Designing an antibody against a PLAT domain-containing protein

This site poses a mixed chemical problem: greasy leucine, isoleucine and phenylalanine side chains lie among lysines, polar amides and exposed backbone. A binder has to cover the oily parts without stranding charges or hydrogen-bonding groups. The target is a PLAT domain-containing protein from Bacillota, possibly a single domain of it, and the binder is an antibody Fv.

Target sequence: MSAILPQINDQFYFIDKLVVIVKVFLNFQLAKVRYILSVETFIVDINVLKLDADYSSSISIKLLGVEGS

Starting design: VH: QVQLVQSGGEVKKPGASVKVSCKASGYTFTDYFFSWVRQAPGQGLEWMGWIFSDPGYKKYAQKVQGRVSMTIDTHTSTANMELRSLRSDDTAVYYCAKSIDREDDYYYSDVMKVWGQGTTVTVSS VL: DVVMTQSPLSLPVTLGQPASISCRSSQSLPELIAYISRSWFQQRPGQSPRRLIYKVSNLDSGVPDRFSGSGSGTDFTLKISRVEAEDVGVYYCMQVVPGSITFGGGTKVEIK

In silico complex, binder last:
């Protein structure tokens, strides 16, 4: 279990972008979040929220047009 | 005030499928869970699964995994549970139950506040 | 798998006397998770279950104050200070373990 216990208005990274916590469904390990400056909300698994950006899904690899193996 | 009305009772043969519906009326919320619980004659309550209103987060109890499907039609506020490959030990009263959204619940811990009237499913040859 | 053990299974009680029902979870949970995850339900004869208590000790609206809940660690308890005839039925404890729900086996309360 992650040591993170998200609270309303906390900021975390969802993959490579910051989101703000809007609502927490702790019994089901879900959170409602929004990107900074957006009003649109969406639901995520709390366990995918991080304190640091995650670029390991290789968005930069696709942007460069190079696939490393 | 939220009320849940379930579809009527059914008699099925082994190997068939059954679909139980559960319609919510009254105040509706955007973030809610439907849970399904069954109770065999003379037995206790057995949780079958839950489904969240938006984009279909769900979890099924291991005992029924592979035979059960749960959906929500958010336009009609109706939850559906289908149980396939019925066996005689699936004979039970099937309940739906819905959470409510509580502003005073910081970590939204509400489960199964509102219950339907139950749907009797009898599986016999 | 989490097991919820209720005791007693059958509880005959004299009208006006107290009753106590206990529930033990086979899984230890962090204090906050244990607190928010535990509820008590009542099922009167011929009726759907009704939630009595959520978050271990909070009465649902419309539930008489003769009902109370408490608990710590793996154990939690439902008490009825003075049993009334309308309290006849089966009582179930329940715990949400992240993503799953488990009921206790039930306690049948009846007037002797």
């Amino acid at each position: 279990m992650s040591a993170i216990l998200p609270q309303i208005n906390d900021q975390f990274y969802f993959i490579d972008k910051l989101v703000v916590i809007v609502k927490v469904f702790l019994n089901f390990q879900l959170a409602k979040v929004r990107y900074i400056l957006s009003v649109e909300t969406f639901i995520v698994d709390i366990n995918v929220l991080k304190l640091d950006a995650d670029y390991s899904s290789s968005i930069s690899i696709k942007l460069l047009g190079v696939e490393g193996s | 005030q939220v009320q849940l009305v379930q579809s009527g009772g059914e008699v099925k043969k082994p190997g068939a499928s059954v679909k139980v519906s559960c319609k919510a009326s009254g105040y509706t919320f955007t973030d809610y869970f439907f849970s399904w619980v069954r109770q065999a004659p003379g037995q206790g309550l057995e949780w079958m699964g839950w489904i969240f209103s938006d984009p279909g987060y769900k979890k099924y109890a291991q005992k029924v995994q592979g035979r059960v499907s749960m959906t929500i039609d958010t336009h009609t506020s109706t939850a559906n549970m289908e149980l396939r490959s019925l066996r005689s030990d699936d004979t039970a009263v099937y309940y739906c139950a819905k959470s409510i959204d509580r502003e005073d619940d910081y970590y939204y811990s509400d489960v199964m506040k509102v219950w339907g009237q139950g749907t009797t499913v009898t599986v016999s040859s | 798998d989490v097991v919820m053990t209720q005791s007693p299974l059958s509880l005959p009680v004299t009208l006006g006397q107290p009753a106590s029902i206990s529930c033990r979870s086979s899984q230890s949970l962090p204090e906050l998770i244990a607190y928010i995850s535990r509820s008590w339900f009542q099922q009167r004869p011929g009726q759907s279950p009704r939630r009595l208590i959520y978050k271990v000790s909070n009465l649902d609206s419309g539930v008489p104050d003769r009902f109370s809940g408490s608990g710590s660690g793996t154990d939690f308890t439902l008490k009825i200070s003075r049993v009334e005839a309308e309290d006849v039925g089966v009582y179930y404890c329940m715990q949400v373990v992240p993503g799953s729900i488990t009921f206790g086996g039930g306690t049948k309360v009846e007037i002797k």

Every structure and outcome here is a model's prediction, and none is an experimental measurement. Numbering is sequential along each chain and follows no antibody scheme. Binder residues are marked heavy or light; unmarked residues belong to the target. Each variant is built on and compared with the reference, the best design so far.

1. Is binding enhanced by changing heavy tyrosine 106 to phenylalanine and light isoleucine 36 to histidine? Yes, it is predicted to be enhanced. In CDR-H3, heavy Tyr106 lies against Gln7 and Ile8 and hydrogen-bonds to the Ile8 backbone. Phenylalanine gives up that bond but also reaches Pro6 and Ile21 through Val24, pairing backbones with Val24. Losing the hydroxyl may let the ring settle into this largely greasy patch. Light His36 keeps the Leu26 contact and backbone hydrogen bond to Asn27. Both edits carry forward, their separate contributions unknown.

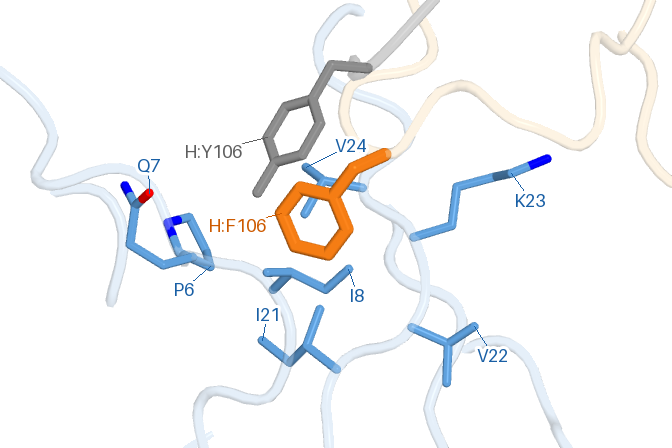
Heavy tyrosine 106 to phenylalanine beside Pro6 to Ile8 and Ile21 to Val24, with the old side chain gray, the new one orange and target residues blue. The close-ups each come from a single predicted structure, whose polar contacts are dashed; the text goes by what most predictions agree on, which may be fewer bonds.

2. How do heavy aspartate 101 to arginine and heavy glutamate 103 to aspartate affect affinity? Predicted affinity drops sharply. In the reference, heavy Asp101 forms a salt bridge with Lys23, which heavy Glu103 only grazes. The variant cannot be placed reliably, so its contacts are unknown, but a positive arginine facing a lysine is a plausible cause.

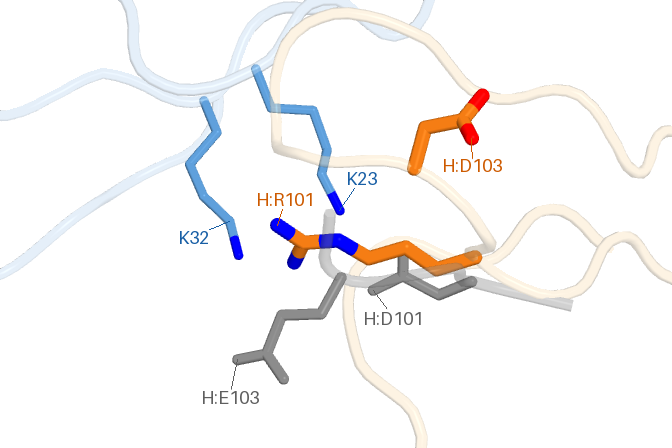
Heavy aspartate 101 to arginine and glutamate 103 to aspartate near Lys23 and Lys32, overlaid on the reference pose.

3. What happens to recognition with heavy glutamate 103 to isoleucine and light valine 97 to threonine? It looks essentially the same in the model. Heavy position 103 skims Lys23 with or without its charge, and light 97 goes from no stable contact to brushing Asn27. Both appear peripheral, and neither edit is kept.

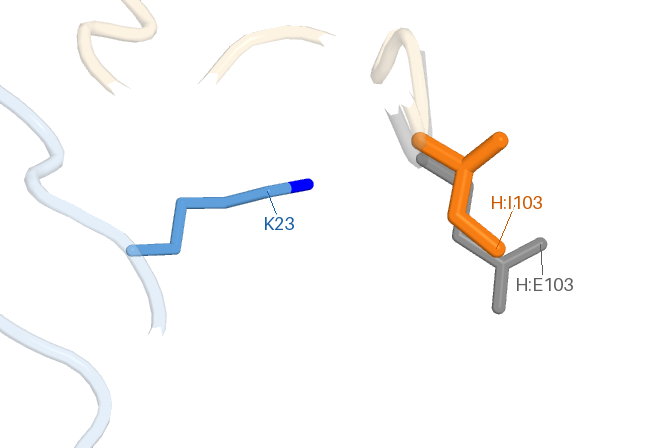
Heavy glutamate 103 to isoleucine near Lys23.

4. Would heavy tyrosine 57 to valine with heavy valine 111 to phenylalanine make a stronger or weaker binder? Much weaker, by prediction. In CDR-H2, heavy Tyr57 covers Leu30, Ile43 and Val44, a hydrophobic patch that valine seems too short to reach. Heavy Phe111 keeps the contacts with Asn27 and Phe28, but nearby heavy Tyr108 and Ser109 lose backbone hydrogen bonds to Leu26 and Asn27. Either edit could be responsible.

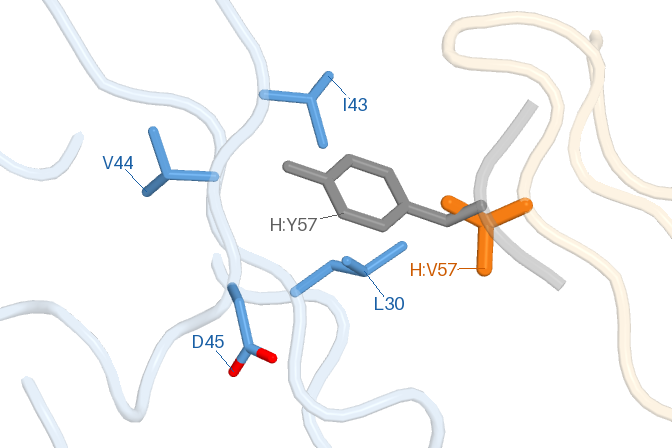
Heavy tyrosine 57 to valine beside Leu30, Ile43, Val44 and Asp45.

5. Do heavy aspartate 101 to glutamate and heavy aspartate 110 to glycine enhance binding? No, predicted binding is diminished. Glutamate preserves the charge yet loses the Lys23 salt bridge, suggesting that length matters too. Glycine removes a faint touch on Phe28 and may also loosen CDR-H3.

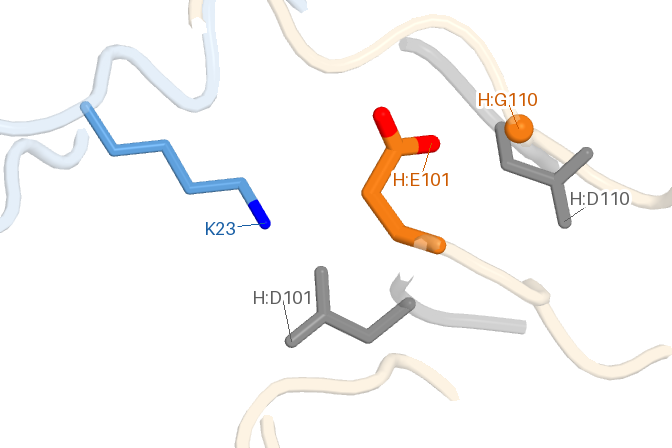
Heavy aspartate 101 to glutamate and aspartate 110 to glycine, shown with Lys23.

6. What is the effect on affinity of heavy tyrosine 57 to phenylalanine and light leucine 32 to phenylalanine? Computed affinity increases. Heavy Phe57 stays on Leu30 and Ile43, though not Val44, so the hydroxyl appears dispensable. In CDR-L1, light Phe32 adds Leu26 to the existing Leu5 contact. Rings plausibly suit both greasy surfaces, although a few contacts elsewhere disappear. Both edits join the reference.

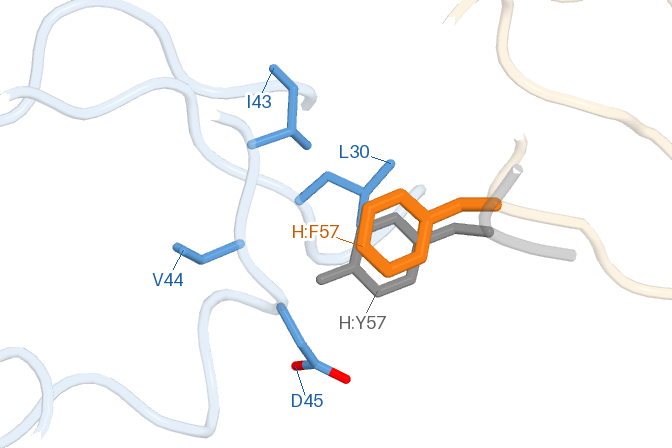
Heavy tyrosine 57 to phenylalanine beside Leu30, Ile43, Val44 and Asp45.

7. How well is the target recognised after heavy phenylalanine 57 to leucine and heavy tyrosine 107 to glycine? Modelled recognition suffers badly. The edits remove one ring from Leu30 and Ile43, and another that rests on Leu5 and Val24 and hydrogen-bonds to the Pro6 backbone. No dependable pose emerges, perhaps because two anchors are disturbed at once.

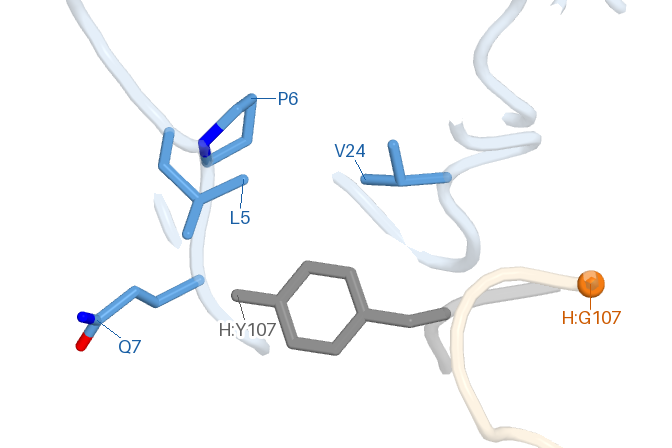
Heavy tyrosine 107 to glycine near Leu5, Pro6, Gln7 and Val24, overlaid on the reference pose.

8. With heavy phenylalanine 52 to tryptophan and heavy aspartate 105 to glutamate, is the binder stronger or weaker? It is predicted to be far weaker. Heavy Phe52 meets Phe25, Leu30 and Ile43, whereas tryptophan misses Leu30. Either acid at heavy 105 only grazes Lys23. The bulkier ring may fit poorly, though one lost contact hardly explains so large a drop.

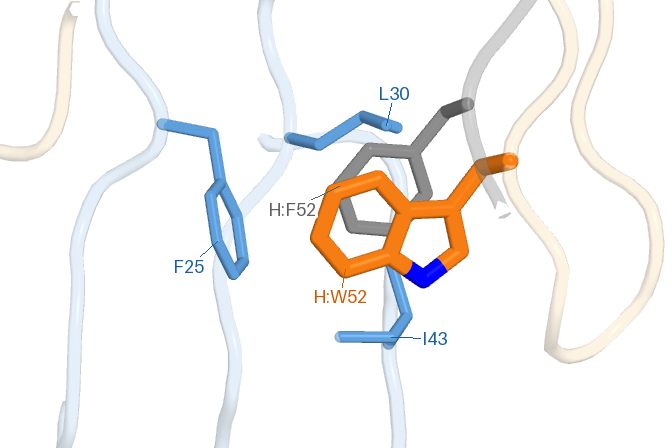
Heavy phenylalanine 52 to tryptophan among Phe25, Leu30 and Ile43.

9. Is binding enhanced by heavy aspartate 31 to glycine and heavy phenylalanine 106 to leucine? No, it is greatly diminished in the prediction. In CDR-H1, glycine forfeits salt bridges to Lys23 and Lys32 and contact with Phe25. Heavy Leu106 retains the Val24 backbone pairing but no longer packs against Pro6, Ile21, Val22 or Val24. Lost charge and lost coverage may both contribute.

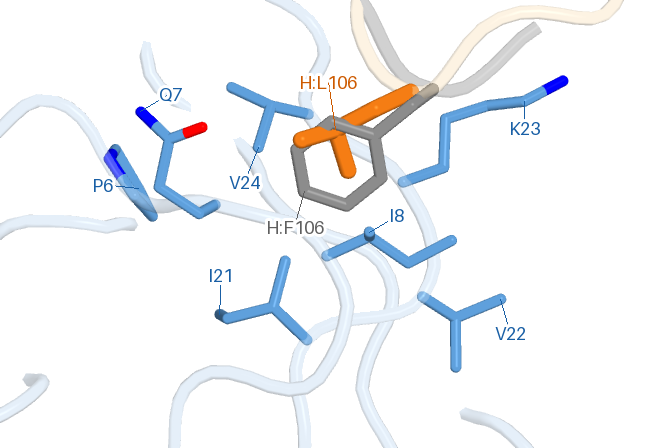
Heavy phenylalanine 106 to leucine beside Pro6 to Ile8 and Ile21 to Val24.

10. How does affinity respond to heavy tyrosine 108 to phenylalanine and light valine 96 to aspartate? Expected affinity decreases steeply. Heavy Tyr108 rests on Lys23 and Phe25 and pairs its backbone with Val24 and Leu26, like an added strand. Phenylalanine loses that pairing and packs against Leu26 and Asn27, while heavy Tyr107 takes over the Leu26 bond, suggesting that the loop slips. Light Asp96 trades packing on Asn27 for a hydrogen bond, possibly at the cost of burying a charge.

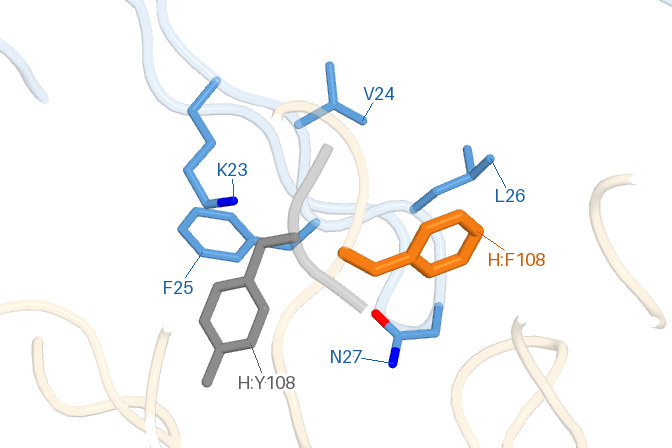
Heavy tyrosine 108 to phenylalanine along Lys23 to Asn27.

11. What do light proline 98 to glycine and light isoleucine 101 to phenylalanine do for recognition? Predicted recognition improves. In CDR-L3, light Ile101 has no lasting target contact, but phenylalanine reaches Phe28, a natural partner for another ring. Light 98 stays marginal, brushing Gln29 instead of Asn27, though glycine might help the loop adjust. Heavy Trp50 also gains Leu30. Both edits carry forward.

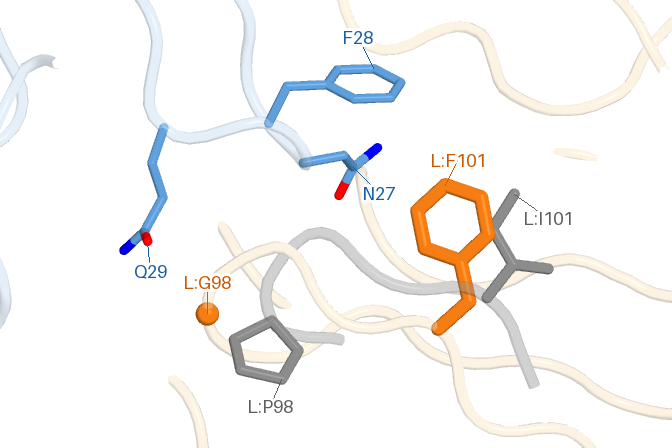
Light proline 98 to glycine and isoleucine 101 to phenylalanine beside Asn27, Phe28 and Gln29.

12. Would you call the binder stronger or weaker with heavy aspartate 105 to tyrosine and heavy tyrosine 107 to glycine? Weaker, according to the model. Heavy Tyr107 covers Leu5, Val24 and Leu26 and hydrogen-bonds to Gln7 and the Pro6 backbone; glycine merely grazes Val24. Heavy Phe106 also loses part of its patch, suggesting that the neighbouring rings support each other. Heavy Tyr105, skimming Gln7 and Ile8, seems no substitute.

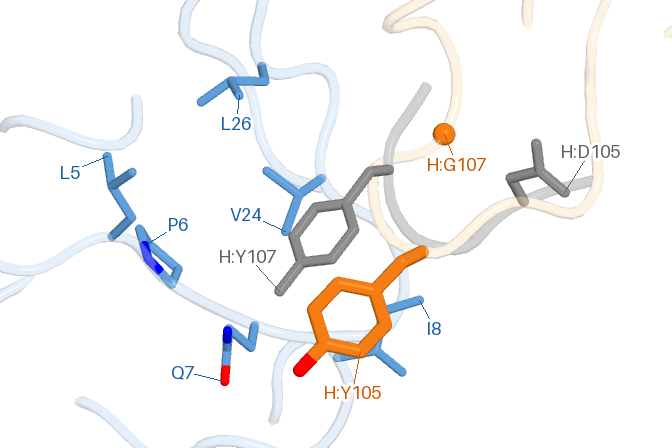
Heavy tyrosine 107 to glycine and aspartate 105 to tyrosine near Leu5 to Ile8, Val24 and Leu26.

13. Do heavy tyrosine 107 to alanine and heavy aspartate 110 to tyrosine enhance binding? No, computed binding is diminished. Alanine only brushes Val24 and Phe25, and heavy Phe106 again loses Gln7 and Ile21. Heavy Tyr110 touches Phe28 as faintly as aspartate does. A methyl group apparently cannot replace the ring at heavy 107.

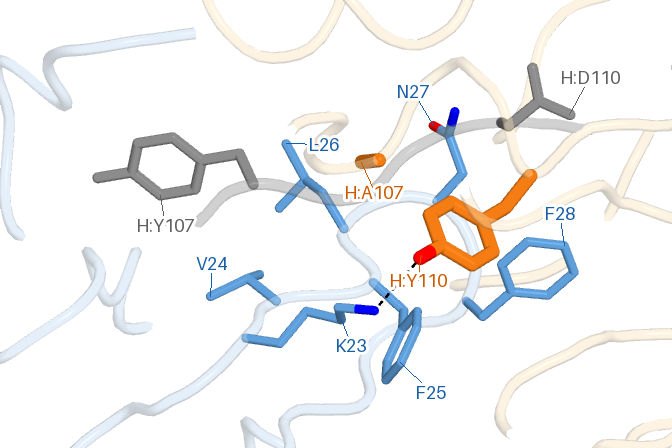
Heavy tyrosine 107 to alanine and aspartate 110 to tyrosine along Lys23 to Phe28, with the reference overlaid on the variant's pose.

14. What effect do heavy phenylalanine 57 to isoleucine and light histidine 36 to glutamate have on affinity? Predicted affinity decreases. Isoleucine holds Leu30 and Ile43 but misses Val44, which heavy Phe57 reaches in the current reference, and heavy Phe52 loses Leu30. Light Glu36 keeps histidine's contacts while placing a charge beside greasy Leu26. Either change could cost something, though every variant lacking a ring at heavy 57 fares worse.

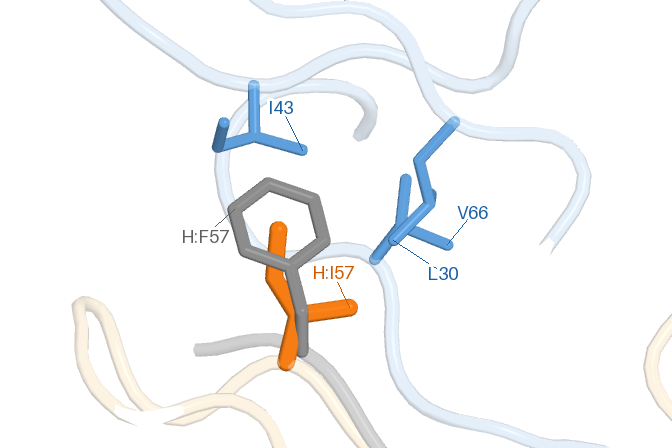
Heavy phenylalanine 57 to isoleucine with Leu30, Ile43 and Val66, with the reference overlaid on the variant's pose.

15. How does recognition fare with heavy tyrosine 107 to leucine and light serine 37 to proline? It suffers in the model. Leucine preserves the packing on Leu5, Val24 and Leu26 but loses the hydrogen bonds to Pro6 and Gln7, so grease alone may be insufficient. Light 37 still only skims Asn27, but light His36 loses its backbone bond there, perhaps because proline constrains the loop.

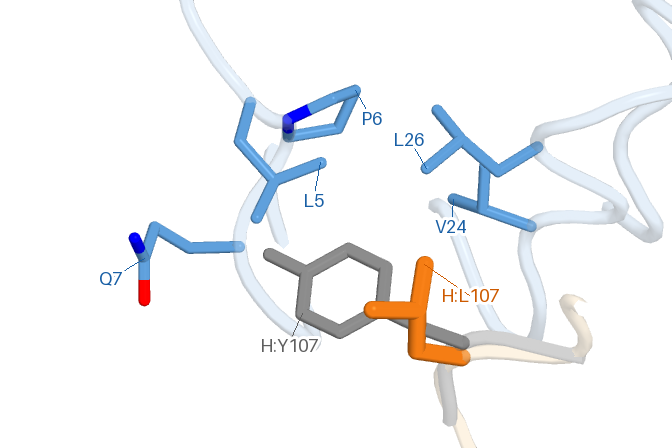
Heavy tyrosine 107 to leucine beside Leu5, Pro6, Gln7, Val24 and Leu26.

16. Would heavy valine 111 to isoleucine and light glycine 98 to arginine give a stronger or weaker binder? Neither; predicted binding is comparable to before. Isoleucine meets Asn27 and Phe28 just as valine does. Light Arg98 exchanges a faint touch on Gln29 for contact with Val66, without evident benefit. The reference stands.

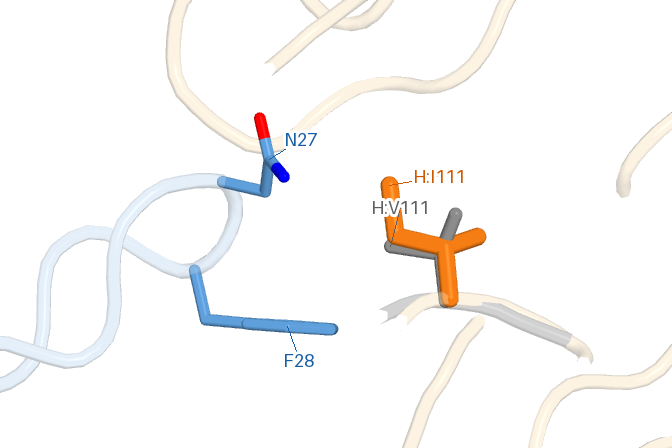
Heavy valine 111 to isoleucine beside Asn27 and Phe28, with the reference overlaid on the variant's pose.

The best design is variant 11, which combines heavy Phe57 and Phe106 with light Phe32, His36, Gly98 and Phe101. It is predicted to bind far better than the starting design, and its interface is modelled with confidence.

Final design: VH: QVQLVQSGGEVKKPGASVKVSCKASGYTFTDYFFSWVRQAPGQGLEWMGWIFSDPGFKKYAQKVQGRVSMTIDTHTSTANMELRSLRSDDTAVYYCAKSIDREDDFYYSDVMKVWGQGTTVTVSS VL: DVVMTQSPLSLPVTLGQPASISCRSSQSLPEFIAYHSRSWFQQRPGQSPRRLIYKVSNLDSGVPDRFSGSGSGTDFTLKISRVEAEDVGVYYCMQVVGGSFTFGGGTKVEIK

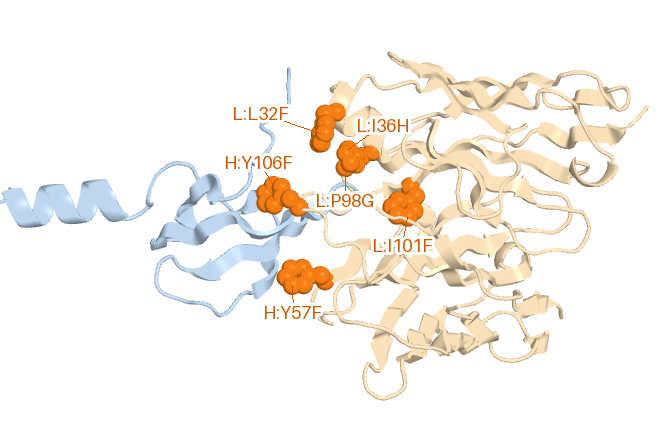
The whole final complex, with the target pale blue, the binder pale orange and side chains that differ from the start as orange spheres.

What does this target want? Because edits come in pairs, preferences at single positions remain inferences. The predictions favor an aromatic CDR-H3 aligned with Val24 to Leu26: phenylalanine at heavy 106 for broad packing, tyrosine at heavy 107 for packing plus hydrogen bonds, and tyrosine at heavy 108, whose backbone pairs with the target.

They also favor phenylalanines at heavy 52 and 57 over Leu30 and Ile43, at light 32 against Leu5, and at light 101 against Phe28, which heavy Phe33, Trp50 and Val111 also surround. Heavy Ser109 and light His36 supply backbone hydrogen bonds to Asn27. Aspartates are favored at heavy 31 and 101 near the lysines, although only the bridge from heavy 31 to Lys32 persists in the final model.

The predictions argue against replacing the rings at heavy 57, 106 or 107 with smaller side chains, enlarging heavy 52, putting positive charge near Lys23, or introducing acids or proline beside Leu26 and Asn27. Heavy 103 and light 97 and 98 appear more tolerant of change.